# Editing a minibinder against a Cellulomonas MarR family regulator

The target is a MarR family DNA-binding transcriptional regulator from Cellulomonas.

Target sequence: MVTSRVFPGNVGAVTDDAQEPDGDQARPGDCAAPGGTAGRPRPDRNRPSEPSEELLELLHDVLRTVRRDAAERLGDDITPGQLRLLRTLDRCDRPRRLGELAVALDVAPRSVTSKVDQAEQDGWVRRVPDPDDRRATLVELTDAGHDLLDRMSARRHEGARARLEVLDDDEQRTLLDLLRRVARD

Starting binder: PDDNISQVDDEELLIISNEVFYGALASLGDSPRYNYYINRLVYYLENYPNKDSEAYEDVKSMRIYLEML

The predicted pose of the binder on its target:
């Protein structure tokens, strides 16, 4: 077990690999070293690439476009941090104590309390007493919280659908079949 | 390690962030590990000085996409 680290009280700060068996030993640091490359020139972006290089470039471009479209579709209904709280609760499939949520989110407990307060004010979660310990409070999604998650998933899928619409139905089927073959072990 | 994010340029930011992004995608079934990777992207977004760059917007989209999965 690598050294576990408690995140600092700052929610916006993210550090280290608290649970990974072998830590991040690779450091970015030598990219600017002159003459230190493997002697292989970088591909010229303005020239045709080998098929494997072009594949990687195209996959990155498509995913980047989908990501940017999804980000635009998030809208103003919810912040990304609040969305993560709701999705974490949904994945747990049961009500959770604030301390459990802080561990699951890998953030300081005060940060979780603030996020739960806002989500409760907006009607997406609610606090309920723990039936096994009346001093403890559990947090669970409301129906509105579940509906919000469904809408966010639909908005993400709309972005991917929009990318496919540049292709007709036969082209989409062909593309997906080819990608399945390439991705198959 | 990531304490140096204010010292990297746009290209290095994207390299590091893409590795984190794909790490997150590989960890979808492991909530603490998944959230660890998103928290790293949040740290980059908070501490990278050039917030007007296209690279920064790209990392922002990585973070938001993971939040929507």

All structures and binding changes here were computed from modelled complexes, and none was measured.

## Helix 2 and the C-terminal end

The first variant combined P32I and L69N. Binder Pro32 had only grazed target Ala104, while the terminal Leu69 lay against target Arg156. The pair was predicted to boost binding and became the baseline. Ile32 packed against target Val103 and Ala104, and Asn69 added a hydrogen bond to Arg156. Either could have helped, though the binder also shifted position, as it did in every variant.

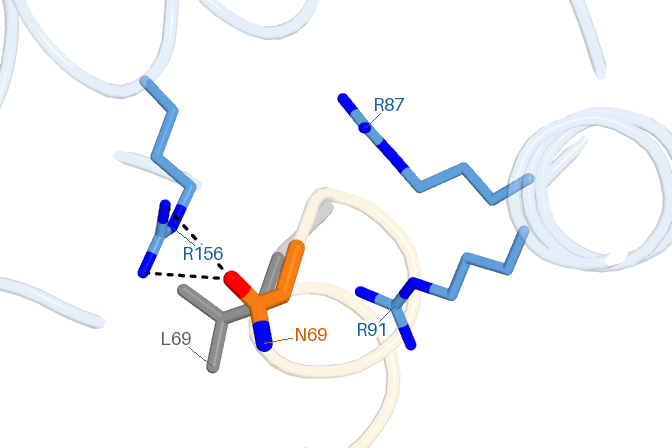
L69N near target Arg87, Arg91 and Arg156, with the old side chain gray, the new one orange and target residues blue. Dashes in these pictures mark polar contacts in a single prediction; the discussion ignores those that don't recur across predictions.

## Helix 3 and its neighbors

D58E lengthened an acid that rested on target Arg64 and paired with Arg68. Predicted binding was essentially unchanged, so the baseline stayed. Glu58 formed salt bridges with Arg64 and Arg67 instead, suggesting that this arginine cluster can accommodate either acid.

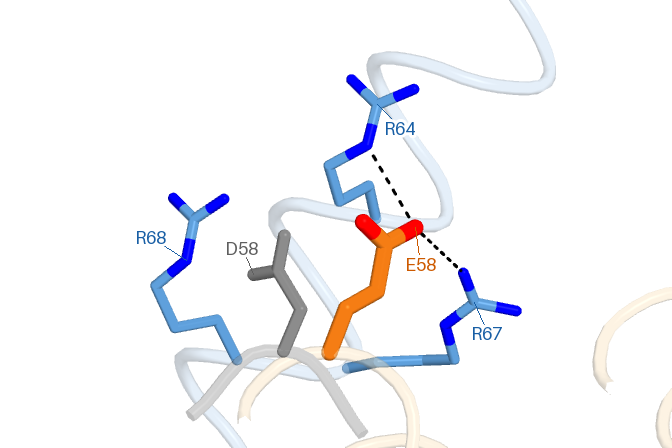
D58E beside target Arg64, Arg67 and Arg68.

Next came E19D with M68F. Binder Glu19 brushed target Gly12 and Thr15, whereas Met68 nestled among Ala70, Leu74, Leu83 and Arg156. This variant ranked worse. Asp19 found no lasting partner, and Phe68 reached target Met152 but left Ala70. A rigid ring may fit there less well than flexible methionine, although the edits were not separated.

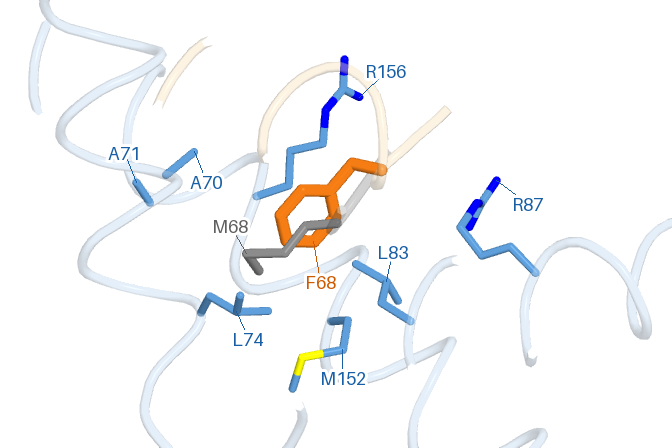
M68F among target Ala70, Leu74, Leu83, Met152 and Arg156.

## Side chains along helix 2

I32V trimmed the binder residue touching target Val103 and Ala104, and V42I enlarged one that barely reached Arg84. Together they were predicted to weaken binding. Val32 kept only Ala104, Ile42 remained peripheral, and binder Glu67 lost its salt bridge to Arg84. Small changes in shape may have unsettled contacts farther away.

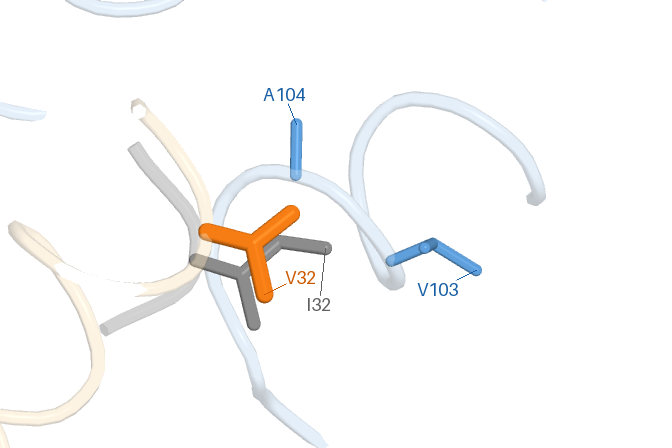
I32V beside target Val103 and Ala104.

## The end of helix 3

E67A removed an acid that touched target Pro80 and paired with Arg84, while N69L replaced the asparagine hydrogen-bonded to Arg156. The variant ranked about level with the baseline and was not kept. Ala67 packed on target Pro80 and Leu83, and Leu69 still touched Arg156 while its backbone bonded to Arg91. New contacts, including binder Asn35 bonding to Arg84, may have offset the losses.

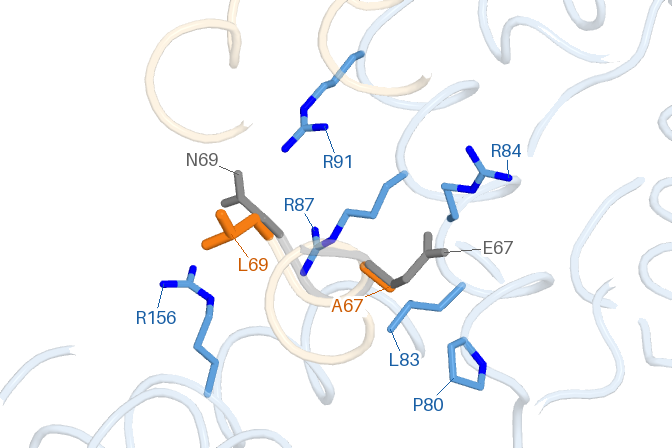
E67A and N69L near target Pro80, Leu83, Arg84, Arg87, Arg91 and Arg156, with the old binder overlaid on the new pose.

## Helices 1 and 2

Y22I and Y37N replaced two binder tyrosines: Tyr22 lay against target Leu63, and Tyr37 had no consistent partner. Predicted binding was weaker. Neither replacement held a target contact. Isoleucine may be too short to reach Leu63, but losing Tyr37 could also have affected the binder's own fold.

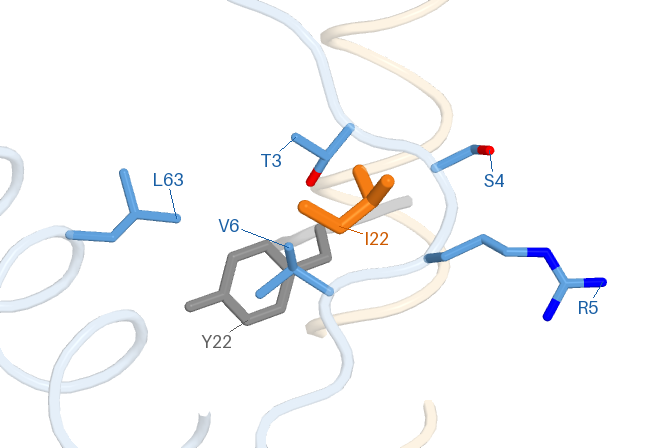
Y22I with target Leu63 and the stretch from Thr3 to Val6.

I38D put an acid in place of the binder isoleucine packed against target Arg84. This single edit was predicted to diminish binding sharply. Asp38 did form a salt bridge with Arg84, but neighboring helix 2 contacts with target Thr88, Val103 and Ala104 disappeared. Arginine has a hydrocarbon stem as well as a charged tip, and nonpolar packing was probably worth more here than a charge that is costly to strip of water.

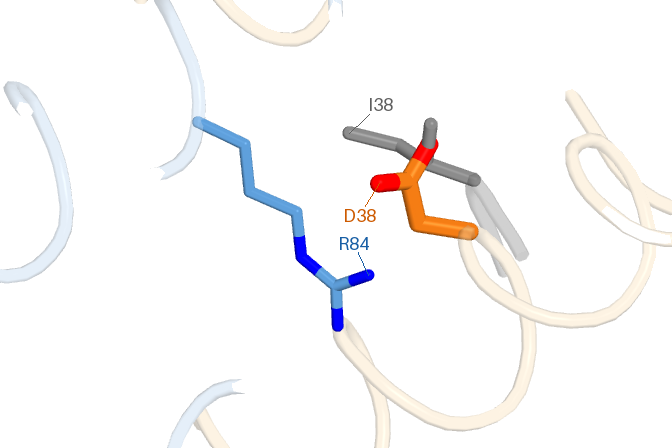
I38D beside target Arg84.

## The face toward Arg67 and Arg68

Binder Glu54 held target Arg68 through a salt bridge and its own backbone. Replacing it in E54S made little difference to predicted binding, and the baseline stood. Ser54 had no persistent target contact, so those interactions at the edge of the interface seemed dispensable.

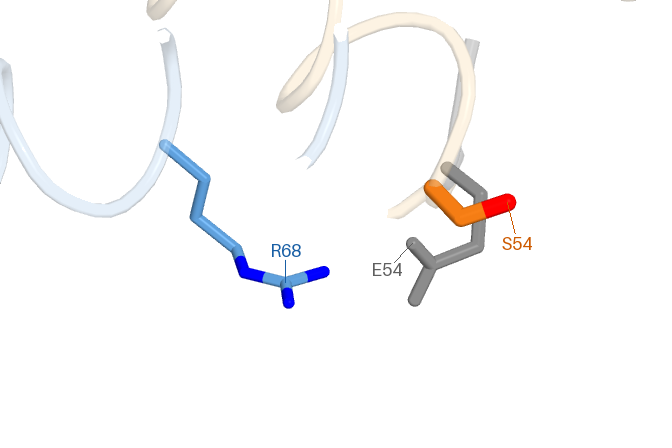
E54S near target Arg68.

N18Q was paired with Y65A. Binder Asn18 skimmed target Arg67, while Tyr65 packed against Arg67, Ala70 and Arg156 and hydrogen-bonded to the last. The combination ranked worse. Gln18 made no stable contact, and Ala65 retained only Arg67. Removing a ring that spanned two target helices is the likelier cause, though it was not tested alone.

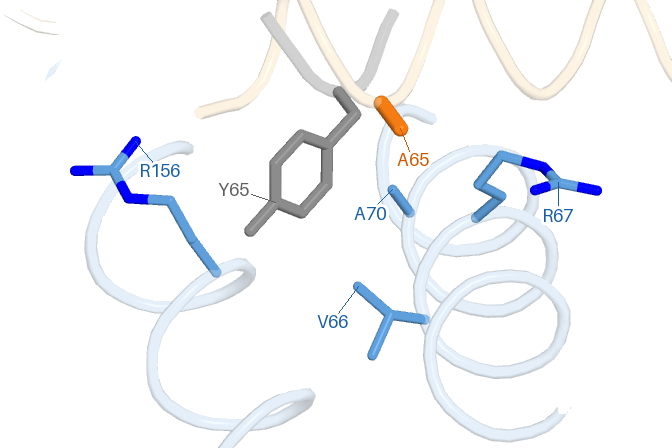
Y65A with target Val66, Arg67, Ala70 and Arg156.

## Around Pro80 and Arg84

R63Q and I64V changed adjacent binder residues. Arg63 touched target Pro80 and sat near the like-charged Arg84, and Ile64 packed against Ala71 and Leu74. The edits were predicted to weaken binding. Gln63 kept Pro80 without the repulsion, while Val64 kept both partners and added Pro80. These local contacts do not explain the decline, though helix 2 lost some packing elsewhere.

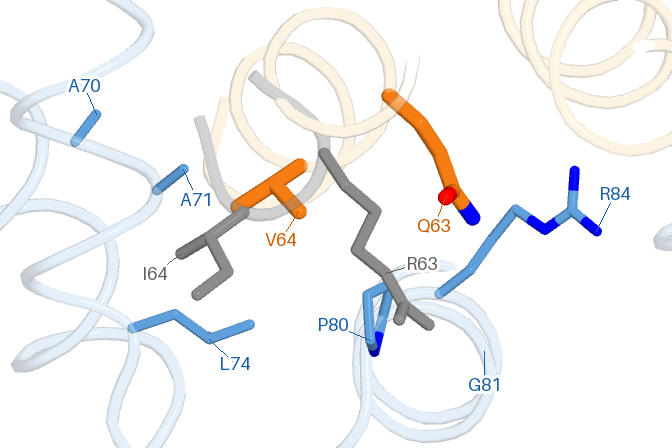
R63Q and I64V near target Ala71, Leu74, Pro80 and Arg84.

N39Y came with R40H. Binder Asn39 hydrogen-bonded to target Arg84 and the backbone of Leu105 and Asp106, whereas Arg40 just brushed Val11 and Gly12. Predicted binding came out weaker. Tyr39 merely leaned on Arg84, and His40 had no steady partner. The loss of the compact amide's hydrogen bonds is a plausible explanation, with the share from R40H unknown.

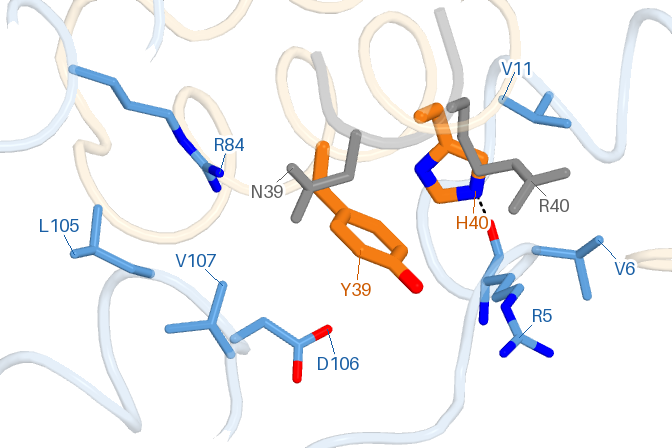
N39Y and R40H with target Val11, Arg84, Leu105 and Asp106.

## The flanks of the interface

Y22W enlarged the binder ring on target Leu63, and E57R reversed a charge that barely reached Arg68. The ranking hardly moved, and neither edit was retained. Trp22 kept Leu63 and added target Thr3, consistent with a large aromatic suiting this position. Arg57 paired with target Glu72 but also approached Arg68, so attraction and repulsion may have cancelled.

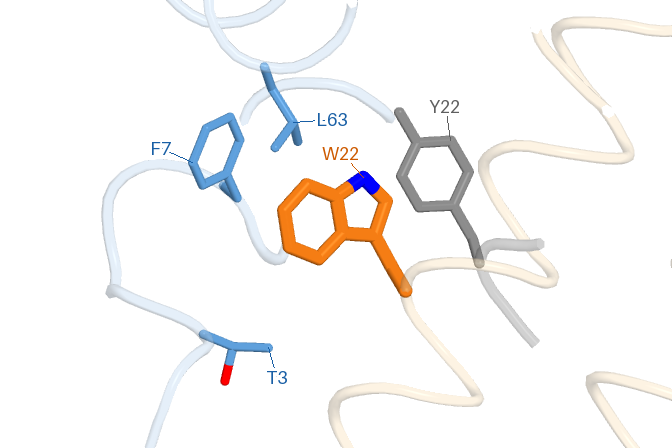
Y22W with target Thr3, Phe7 and Leu63.

Y34W altered a binder residue in slight contact with target Arg91, while E54D shortened the acid paired with Arg68. Predicted binding stayed about the same, leaving the baseline in place. Asp54 preserved its interactions, and Trp34 spread across target Arg84, Arg87 and Arg91. That gain was perhaps balanced by binder Ile32 losing its packing and Asn39 losing its bond to Asp106.

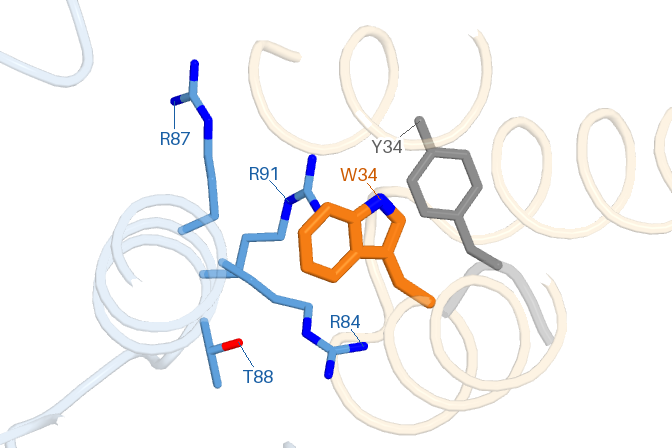
Y34W among target Arg84, Arg87, Thr88 and Arg91.

## The middle of helix 3

S61D introduced an acid where binder Ser61 sat against target Arg67 and Arg68. It was predicted to strengthen binding and became the new baseline. Asp61 kept both contacts and added a salt bridge to Arg68. Unlike I38D, this edit replaced a small polar residue, so it probably gained charge attraction without sacrificing hydrophobic packing.

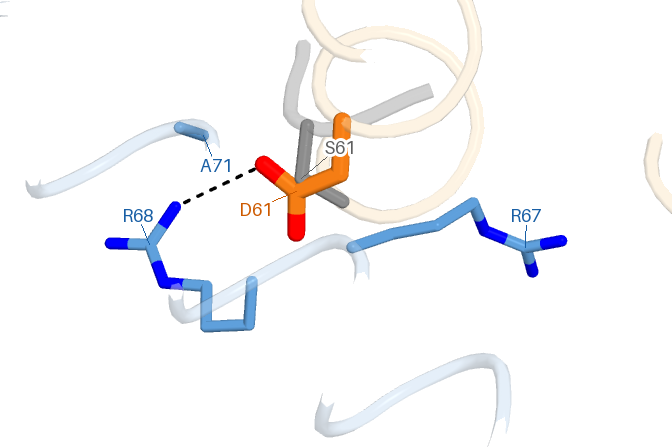
S61D beside target Arg67, Arg68 and Ala71.

R63Y exchanged the binder arginine lying on target Pro80, close to Arg84, for an aromatic residue. Against the Asp61 baseline, it ranked worse. Tyr63 packed on Pro80, Leu83 and Arg84 and hydrogen-bonded to the target backbone, yet binder Asn35 lost its packing on Arg84 and Leu105 and its bond to Thr88. Both replacements of Arg63 thus came with disturbed helix 2 contacts, which may have outweighed any relief from repulsion.

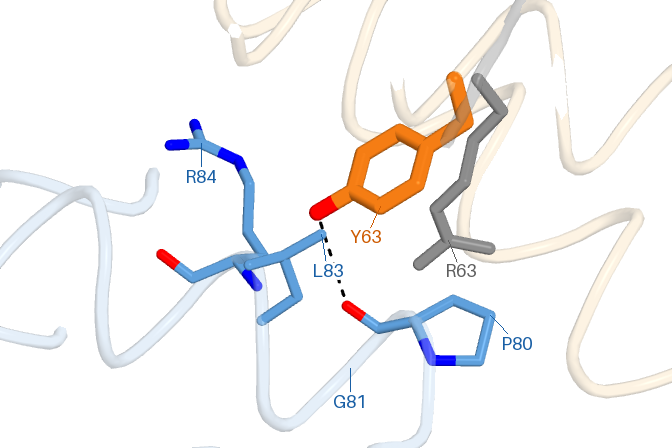
R63Y with target Pro80, Gly81, Leu83 and Arg84.

## The start of helix 2 and the C-terminus

S31E was combined with N69G. Binder Ser31 lightly touched target Thr88 and Ala104, while Asn69 contacted Arg156 and bonded through its backbone to Arg91. Predicted binding was stronger, and both edits were kept. Glu31 formed a salt bridge with target Arg96, and the Gly69 backbone hydrogen-bonded to Ser153. The added charge pair, a more flexible terminus, or both could be responsible.

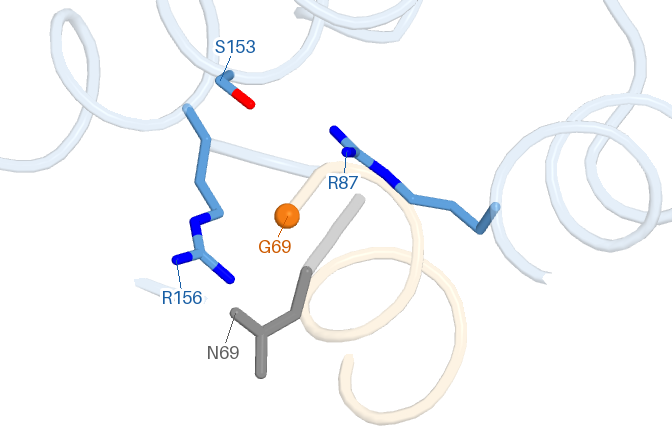
N69G near target Arg87, Ser153 and Arg156.

## What this target wants from a binder

That variant was the best overall. It carried S31E, P32I, S61D and L69G relative to the start, ranked far better than the starting binder, and had a confidently predicted interface.

Final binder: PDDNISQVDDEELLIISNEVFYGALASLGDEIRYNYYINRLVYYLENYPNKDSEAYEDVKDMRIYLEMG

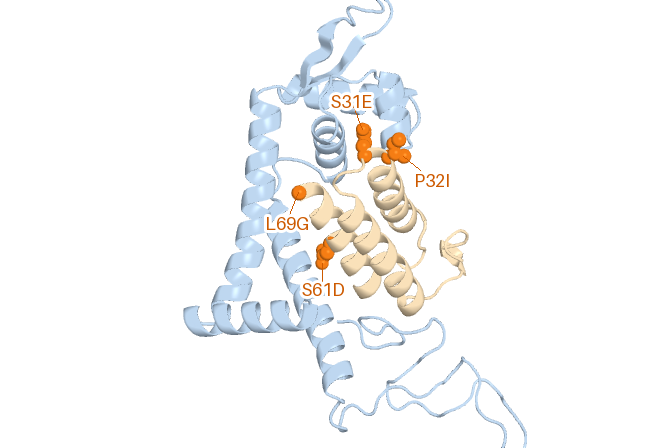
The final complex, with the target pale blue, the binder pale orange and side chains changed from the start as orange spheres.

The predictions favor a binder that meets this arginine-rich surface with both packing and well-placed acids. The clearest single-edit evidence supports nonpolar Ile38 against target Arg84 and Asp61 beside Arg68. Either acid suits binder position 58, while position 54 is forgiving.

Paired edits give more tentative support to a large aromatic at binder position 22 against target Leu63, hydrogen-bonding Asn39 near Arg84, and Tyr65 spanning Arg67 and Arg156. They also favor keeping hydrophobic Ile64 and flexible Met68 around target Leu74. Glu31 facing target Arg96 and Gly69 near Ser153 are supported only together. Ile32 was carried along, but no longer held a steady contact in the final model.

The predictions argue against trading Ile38 for an acid, stripping the rings at 22 or 65, or replacing Arg63 merely because it faces a positive target. An extra local contact often brought no predicted gain when the rest of the interface shifted around it.